The starting design was a 124-residue nanobody modelled against a largely helical site on scm-like with four MBT domains protein 1 isoform X1, from Stegodyphus dumicola. All structures and binding outcomes described here were computed, not measured.

Target sequence (possibly a single domain): MELCFSAKVNDLFKVTTVIKEISHLESNPLDWSVEEVVKYLQKTDCAPLAPLLKDQEIDGQALLMLNIANVQEYLHLKPEPAKKFCCLIKSLKIEFFTHFTV

Starting nanobody: QVQLQESGGGLVQAGGSLRLSCAASGRTFSLYTMGWFRQAPGKEREFVAAISEDNTTAYDADSVKGRFAISRDNAKNTVYLQMNSLKPEDTAVYYCAALLLSLDLGAVLPFIYWGQGTQVTVSS

The predicted pose of the binder on its target:
């Protein structure tokens, strides 16, 4: 079971809203460059992963296609950082669903 | 693709509860991010709730926070919307939706599939 731990869904989005209003994306994540992905991560609690994503040249399209299996296998993340990162990606995919596909 | 069929709508008194279901048929339900949207008369379709493929991450629109809960059962290819403390302003046609991101020729393309909708009417 993979949870966005210790926070309700509302609390998770509230935390990211304090840094940047997560419920209001400024641009379509599918169009993000590697640099834009890095800037996005630097504003979240996944900031330590930004250099890894830059090194692997992960753009917005690649970011949204990541899952727990490929994050652990190809990016070699420990379980806790991997869960945190995948939770961020799922939240971003949901934000895309709400704002850029309707 | 995927075909979606909503059920569980109807007439309910304010303060009451309903549970909507959305049965998915077709390939690989577990690949889809699932969501509920609604459209009230004379208004644009609006987001209600969404849930990740693996049932670990969910988000509700501010207008329904604390009252509605989305869930899914991947074994039954079904997504649910539990609606509590219903208000007359919740009256709408509720649509189930599925999002698939698919890689094609080096590009990731979004595909969205919609159900037919189920009417929810909340009387005062």
């Amino acid at each position: 079971m993979e949870l966005c731990f210790s926070a309700k869904v509302n609390d998770l989005f509230k935390v990211t809203t304090v840094i940047k209003e997560i419920s209001h994306l400024e641009s379509n994540p599918l169009d993000w460059s590697v640099e834009e992905v890095v800037k996005y991560l630097q504003k979240t609690d996944c900031a330590p992963l930004a250099p890894l994503l830059k090194d692997q040249e992960i753009d917005g399209q690649a970011l949204l296609m990541l899952n727990i299996a490929n994050v652990q296998e190809y990016l070699h993340l420990k379980p806790e950082p991997a869960k945190k990162f995948c939770c961020l990606i799922k939240s971003l995919k949901i934000e895309f669903f709400t704002h850029f596909t309707v | 693709q995927v075909q979606l069929q909503e059920s569980g709508g109807g007439l309910v008194q304010a303060g009451g509860s309903l549970r909507l279901s959305c049965a998915a048929s077709g390939r690989t339900f577990s690949l889809y991010t699932m969501g509920w949207f609604r459209q009230a008369p004379g208004k644009e379709r609006e987001f209600v709730a969404a849930i990740s493929e693996d049932n670990t991450t969910a988000y509700d629109a501010d207008s329904v926070k604390g009252r509605f809960a989305i869930s899914r059962d991947n074994a039954k290819n079904t997504v649910y919307l539990q609606m509590n403390s219903l208000k007359p302003e919740d009256t709408a046609v509720y649509y189930c939706a599925a999002l698939l991101l698919s890689l094609d020729l080096g590009a990731v393309l979004p595909f969205i599939y919609w159900g037919q909708g189920t009417q929810v009417t909340v009387s005062s």

Numbering runs sequentially along each chain rather than following an antibody scheme, and residues belong to the nanobody unless marked as the target's. T33, F37, A97 and L99 gathered around target F97, while A50 and Y59 lay against target I94. CDR2 faced two lysines: E53 formed a salt bridge with target K93, and target K90 received a salt bridge from D54 and a hydrogen bond from T56. In CDR3, L101, V108 and P110 covered a hydrophobic patch that included target L30, L64, M65 and F96.

## Variant 1: L99G

The CDR3 mutation L99G greatly reduced predicted binding relative to the starting design. Leucine had rested against the rings of target F96 and F97, whereas the glycine variant could not be placed reliably on the target. Removing the side chain probably left a hydrophobic gap and may also have loosened the loop.

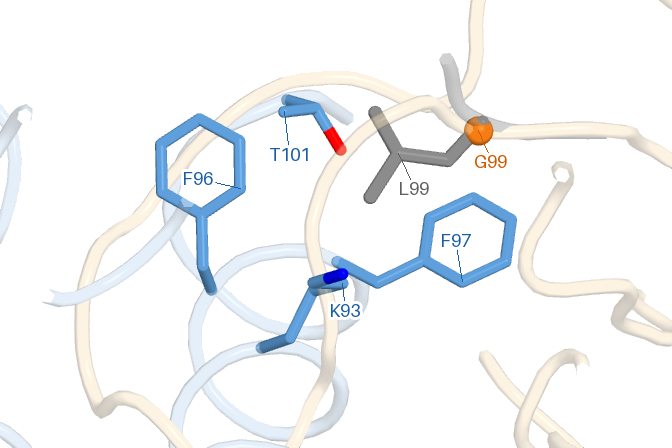
L99G is laid onto the earlier design's pose near target F96 and F97, with the old side chain in gray, the new residue in orange and target residues in blue. In every panel, a dashed line is a polar contact in that particular model; the text counts only contacts that most of the models share.

## Variant 2: T57D

With T57D in CDR2, predicted binding was sharply reduced, and the starting design remained the current lead. Threonine had touched target C4 and K90, but the variant had no dependable binding mode. Although aspartate can pair with lysine, the cost of partly burying a charge may have outweighed any attraction to target K90.

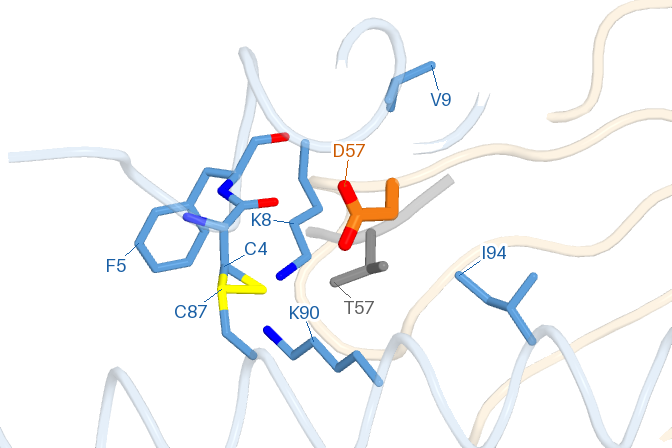
T57D is shown with nearby target residues, including C4, C87, K90 and I94.

## Variant 3: T57V

At the same position, T57V improved predicted binding and became the current lead. Where threonine had met target C4 and K90, valine lay against target C87, K90, S91 and I94. Valine is similar in shape but carries a methyl in place of the hydroxyl, which suggested that this face of the helix preferred a nonpolar partner.

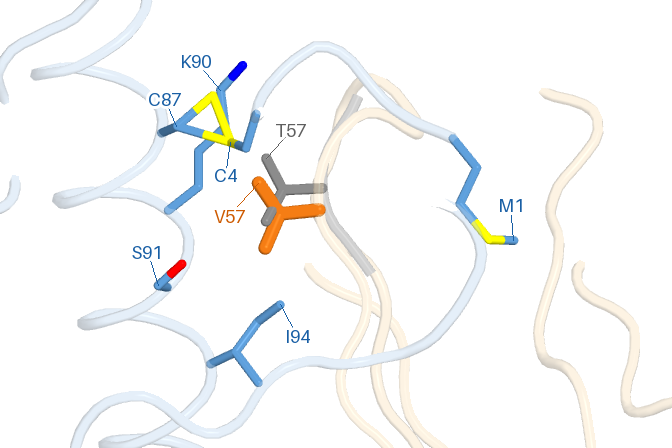
T57V is shown beside target C4, C87, K90, S91 and I94.

## Variant 4: L99G

Repeated in the design carrying V57, L99G left predicted binding far below that of the current lead. Leucine had again contacted target F96 and F97, and no reliable complex emerged without it. The gain at position 57 evidently could not make up for its loss.

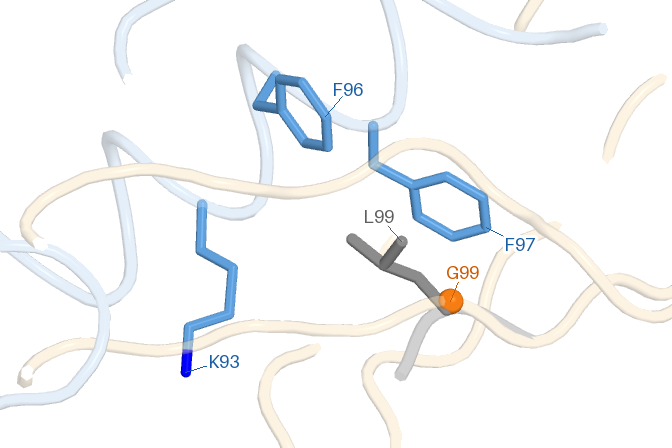
L99G is overlaid on the earlier design's pose, with target K93, F96 and F97.

## Variant 5: T33V

Predicted binding was improved by T33V in CDR1, which joined T57V in the current lead. Both threonine and valine contacted target F97, so no new partner explained the gain. A fully nonpolar side chain probably suited the phenyl ring better, with no hydroxyl to strip of water.

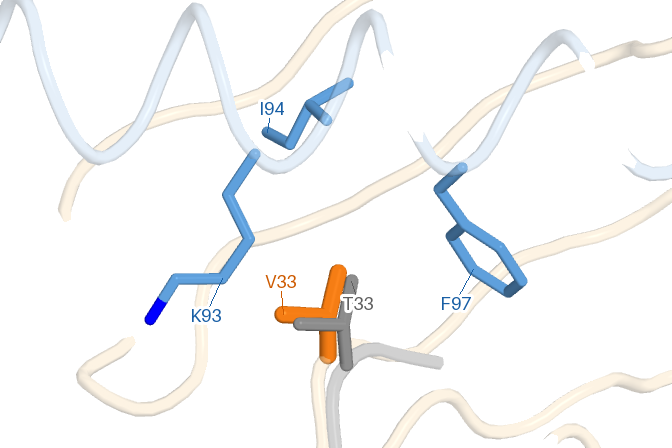
T33V appears with target K93, I94 and F97.

## Variant 6: L99M

L99M left predicted binding essentially unchanged and was not carried forward. Methionine kept leucine's contacts with target F96 and F97 and also reached target K93, while F37 and W114 gained contact with target F100. These additions brought no clear benefit, but a flexible hydrophobic residue of similar size appeared able to stand in for leucine.

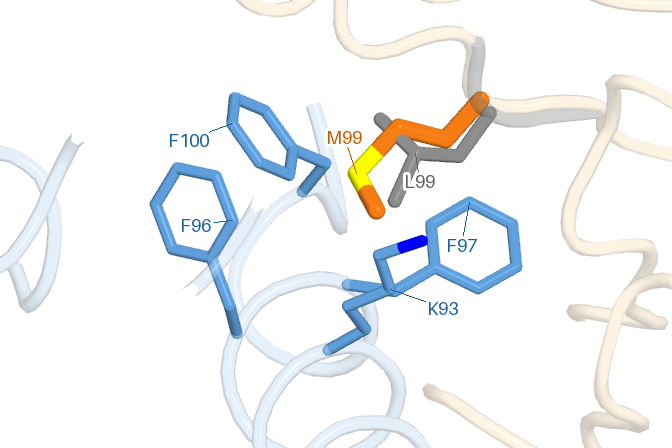
L99M is shown among target K93, F96, F97 and F100.

## Variant 7: T56D+L99A+L101F

The combination T56D+L99A+L101F strongly reduced predicted binding and was dropped. In the current lead, T56 hydrogen-bonded to target K90, L99 touched target F96 and F97, and L101 touched target L64 and K93. The variant's placement was too uncertain to assign contacts. Shortening residue 99 was a plausible cause, given the glycine results, but the added charge or the bulkier ring could also have contributed.

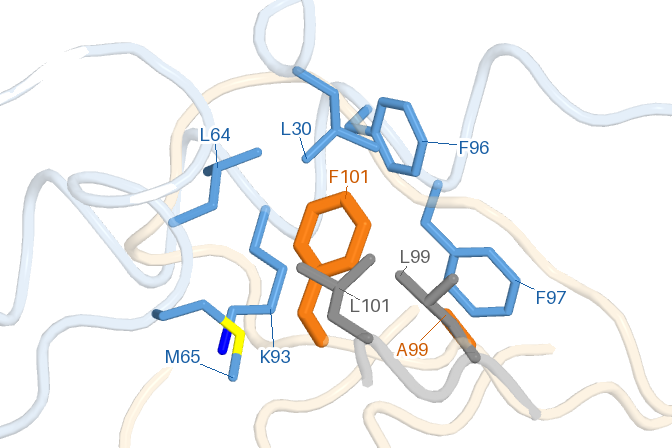
L101F and L99A are laid onto the earlier design's pose near target L64, K93, F96 and F97.

## Variant 8: V57Y

After V57Y, predicted binding was about the same, so valine stayed. In the current lead, V57 contacted target C4, K90 and I94. Tyrosine kept these partners and added target S91 as the nanobody shifted. The position thus seemed to accept a large ring, whose nonpolar face may have served much as valine did.

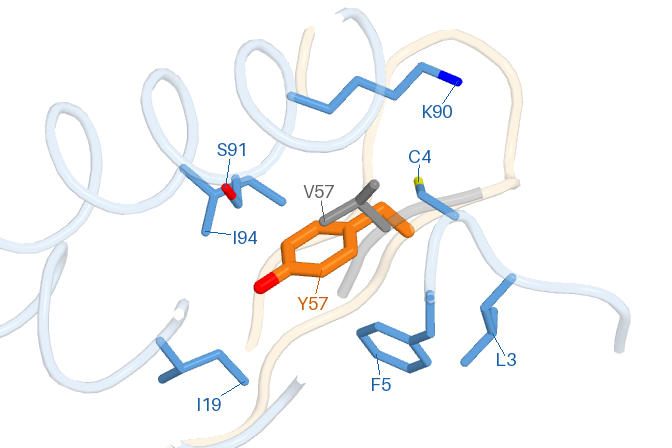
V57Y is drawn with target residues including C4, K90, S91 and I94.

## Variant 9: M34W

A large reduction in predicted binding followed M34W in CDR1, and the mutation was discarded. Both side chains only grazed target F97, and F47 gained a contact with target I22, so the contacts did not explain the loss. This position usually points into a nanobody's core, where tryptophan may have disturbed the support for CDR1.

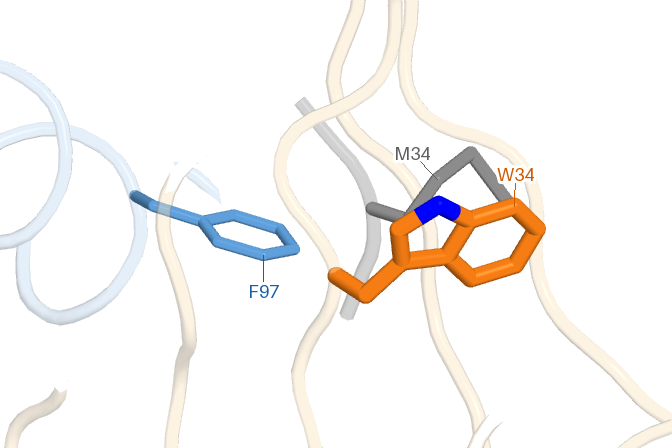
M34W is shown with target F97.

## Variant 10: I51A

I51A in CDR2 made no appreciable difference to predicted binding and was not adopted. Isoleucine and alanine each made only marginal contact with target I94, suggesting that this side chain contributed little to the interface.

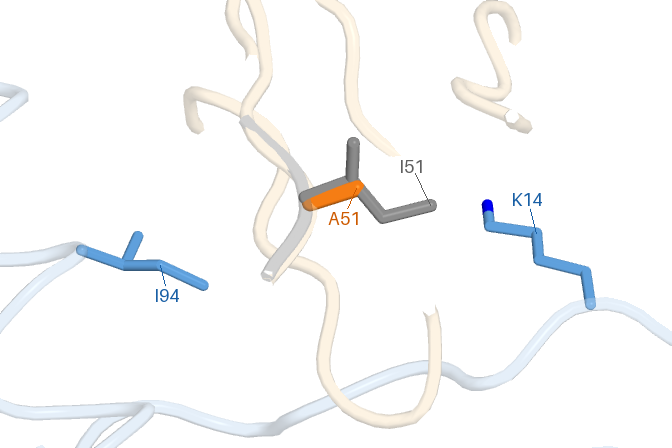
I51A appears alongside target K14 and I94.

## Variant 11: V33T+S52K+L99Y

Predicted binding was greatly reduced by V33T+S52K+L99Y, leaving the current lead in place. V33 had contacted target F97, S52 target K90, and L99 target F96 and F97, but no trustworthy arrangement was found for the variant. V33T undid an earlier gain, lysine may have been repelled by target K90, and tyrosine may have crowded the aromatic pair. Their individual effects could not be separated.

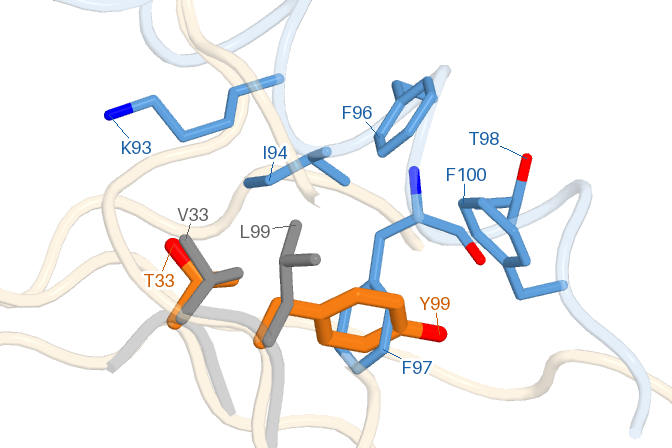
L99Y and V33T are superimposed on the earlier design's pose near target I94, F96 and F97.

## Variant 12: A50S

A50S in CDR2 reduced predicted binding severely and was not kept. Alanine had sat against target I94 and F97, whereas serine scarcely reached either. The nanobody also moved, and V57 lost contact with target C4. A hydroxyl was probably poorly accommodated between these hydrophobic side chains, despite the small change in size.

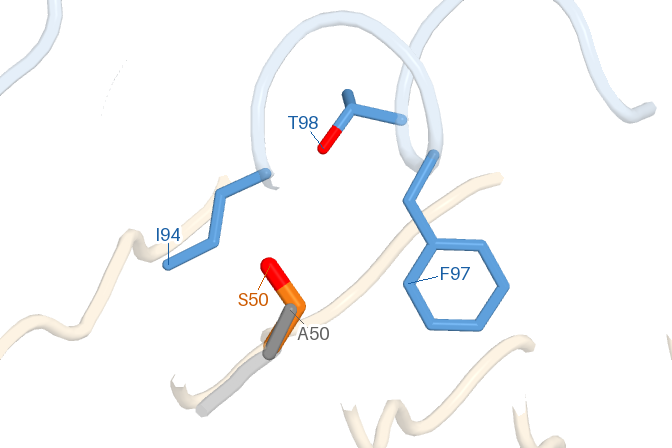
A50S is shown next to target I94, F97 and T98.

## Variant 13: V57P

For V57P, predicted binding was much reduced, and valine was again retained. Proline held no consistent contact in place of those with target C4, K90 and I94. The binding orientation changed, and S52 came away from target K90. Proline is nonpolar but restricts the backbone and lacks an amide hydrogen, so it may have distorted CDR2.

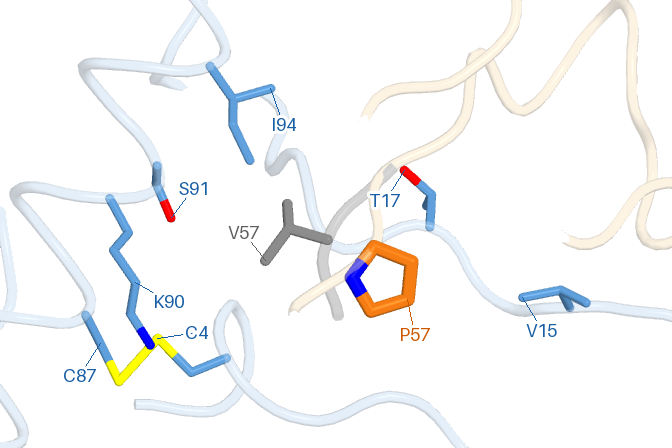
V57P is drawn with target residues including C4, C87, K90 and I94.

## Variant 14: L101M

The CDR3 mutation L101M reduced predicted binding and was set aside. Leucine had contacted target L64 and K93, while methionine met target L30 and F96 instead. The same exchange had been tolerated at position 99, so leucine's branched shape appeared to matter more here.

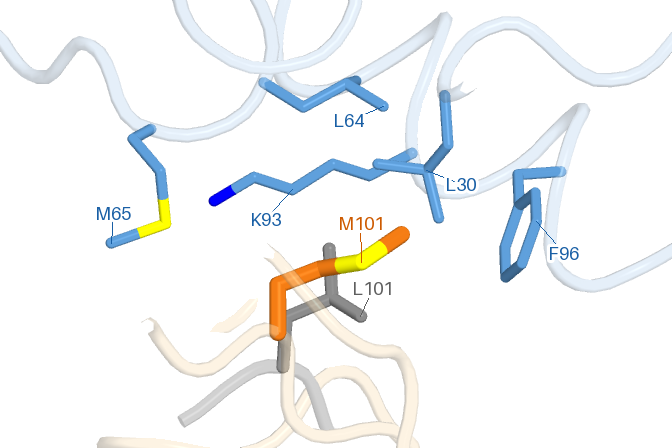
L101M is shown among target L30, L64, M65, K93 and F96.

## Variant 15: S52A+Y59K+A107E

Together, S52A+Y59K+A107E improved predicted binding, and all three entered the current lead. Y59 had lain against target I19 and I94. K59 kept the contact with target I94 and formed a salt bridge with target E95, as suits a hydrocarbon chain ending in a positive charge. Like serine before it, A52 touched target K90, while residue 107 still only brushed target Q61. V57 also gained contact with target S91. The salt bridge was a plausible source of the improvement, but none of the mutations was tested alone.

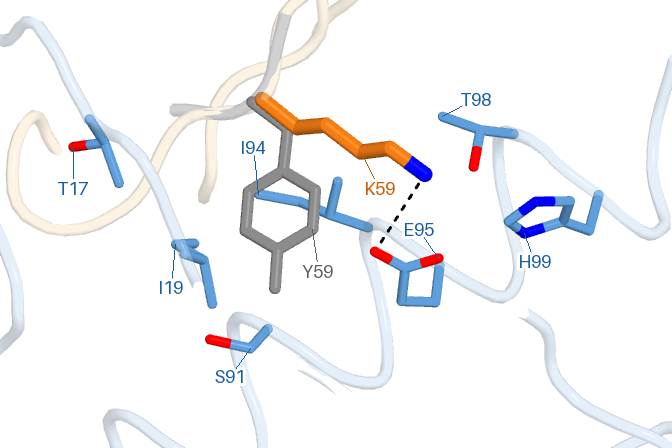
Y59K is shown with target residues including I19, I94 and E95.

## Variant 16: A52S+K59Y+L99G

With A52S+K59Y+L99G, predicted binding was heavily reduced, and the current lead stood. A52 had touched target K90, K59 had engaged target I94 and E95, and L99 had met target F96 and F97. The variant could not be positioned with confidence. L99G alone had twice caused a large loss and may have sufficed here, although K59Y also removed the charge that paired with target E95.

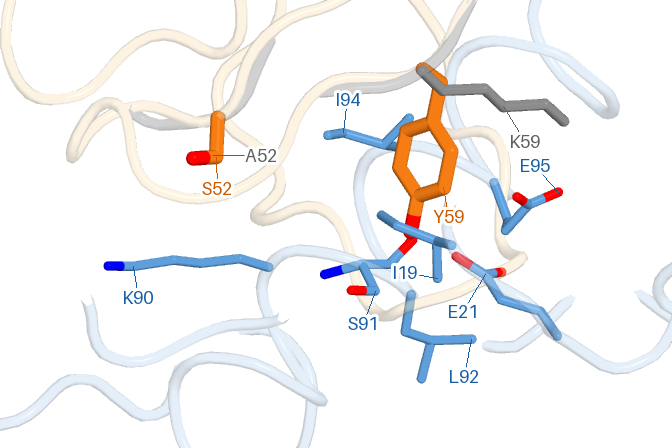
K59Y and A52S are laid onto the earlier design's pose near target I19, K90, I94 and E95.

## The final design and the target's preferences

The best design was variant 15, which carried T33V+S52A+T57V+Y59K+A107E. Its predicted binding was greatly improved over the start, and its interface was modelled with confidence.

Final sequence: QVQLQESGGGLVQAGGSLRLSCAASGRTFSLYVMGWFRQAPGKEREFVAAIAEDNTVAKDADSVKGRFAISRDNAKNTVYLQMNSLKPEDTAVYYCAALLLSLDLGEVLPFIYWGQGTQVTVSS

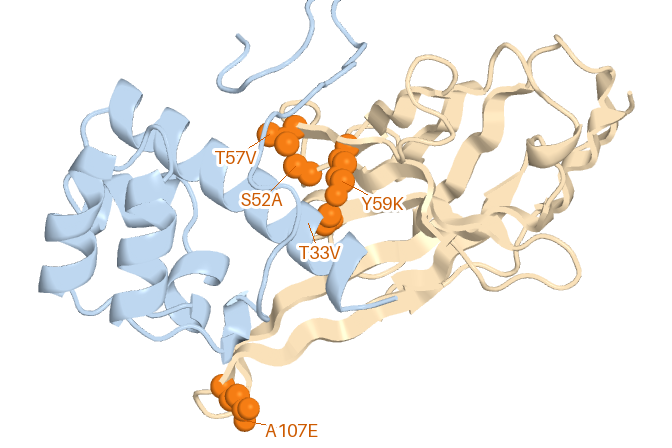
The whole final complex is shown with the target in pale blue, the nanobody in pale orange and the side chains that differ from the start as orange spheres.

The predictions favored close nonpolar packing around target I94, F96 and F97: valine at 33, alanine at 50, leucine or methionine at 99, and valine at 57, where tyrosine was also tolerated. Leucine was preferred to methionine at 101, against target L64 and K93. F37, F47, A97, V108, P110 and I112 supplied further packing but were never varied.

Around this core, the favored design matched the target's charges, with E53 facing target K93, D54 and the polar T56 facing target K90, and K59 facing target E95. The first three were never changed singly, and K59 was supported only together with A52 and E107. The predictions argued against removing the side chain at 99, adding a hydroxyl at 50, placing aspartate or proline at 57, and introducing a bulky tryptophan at 34.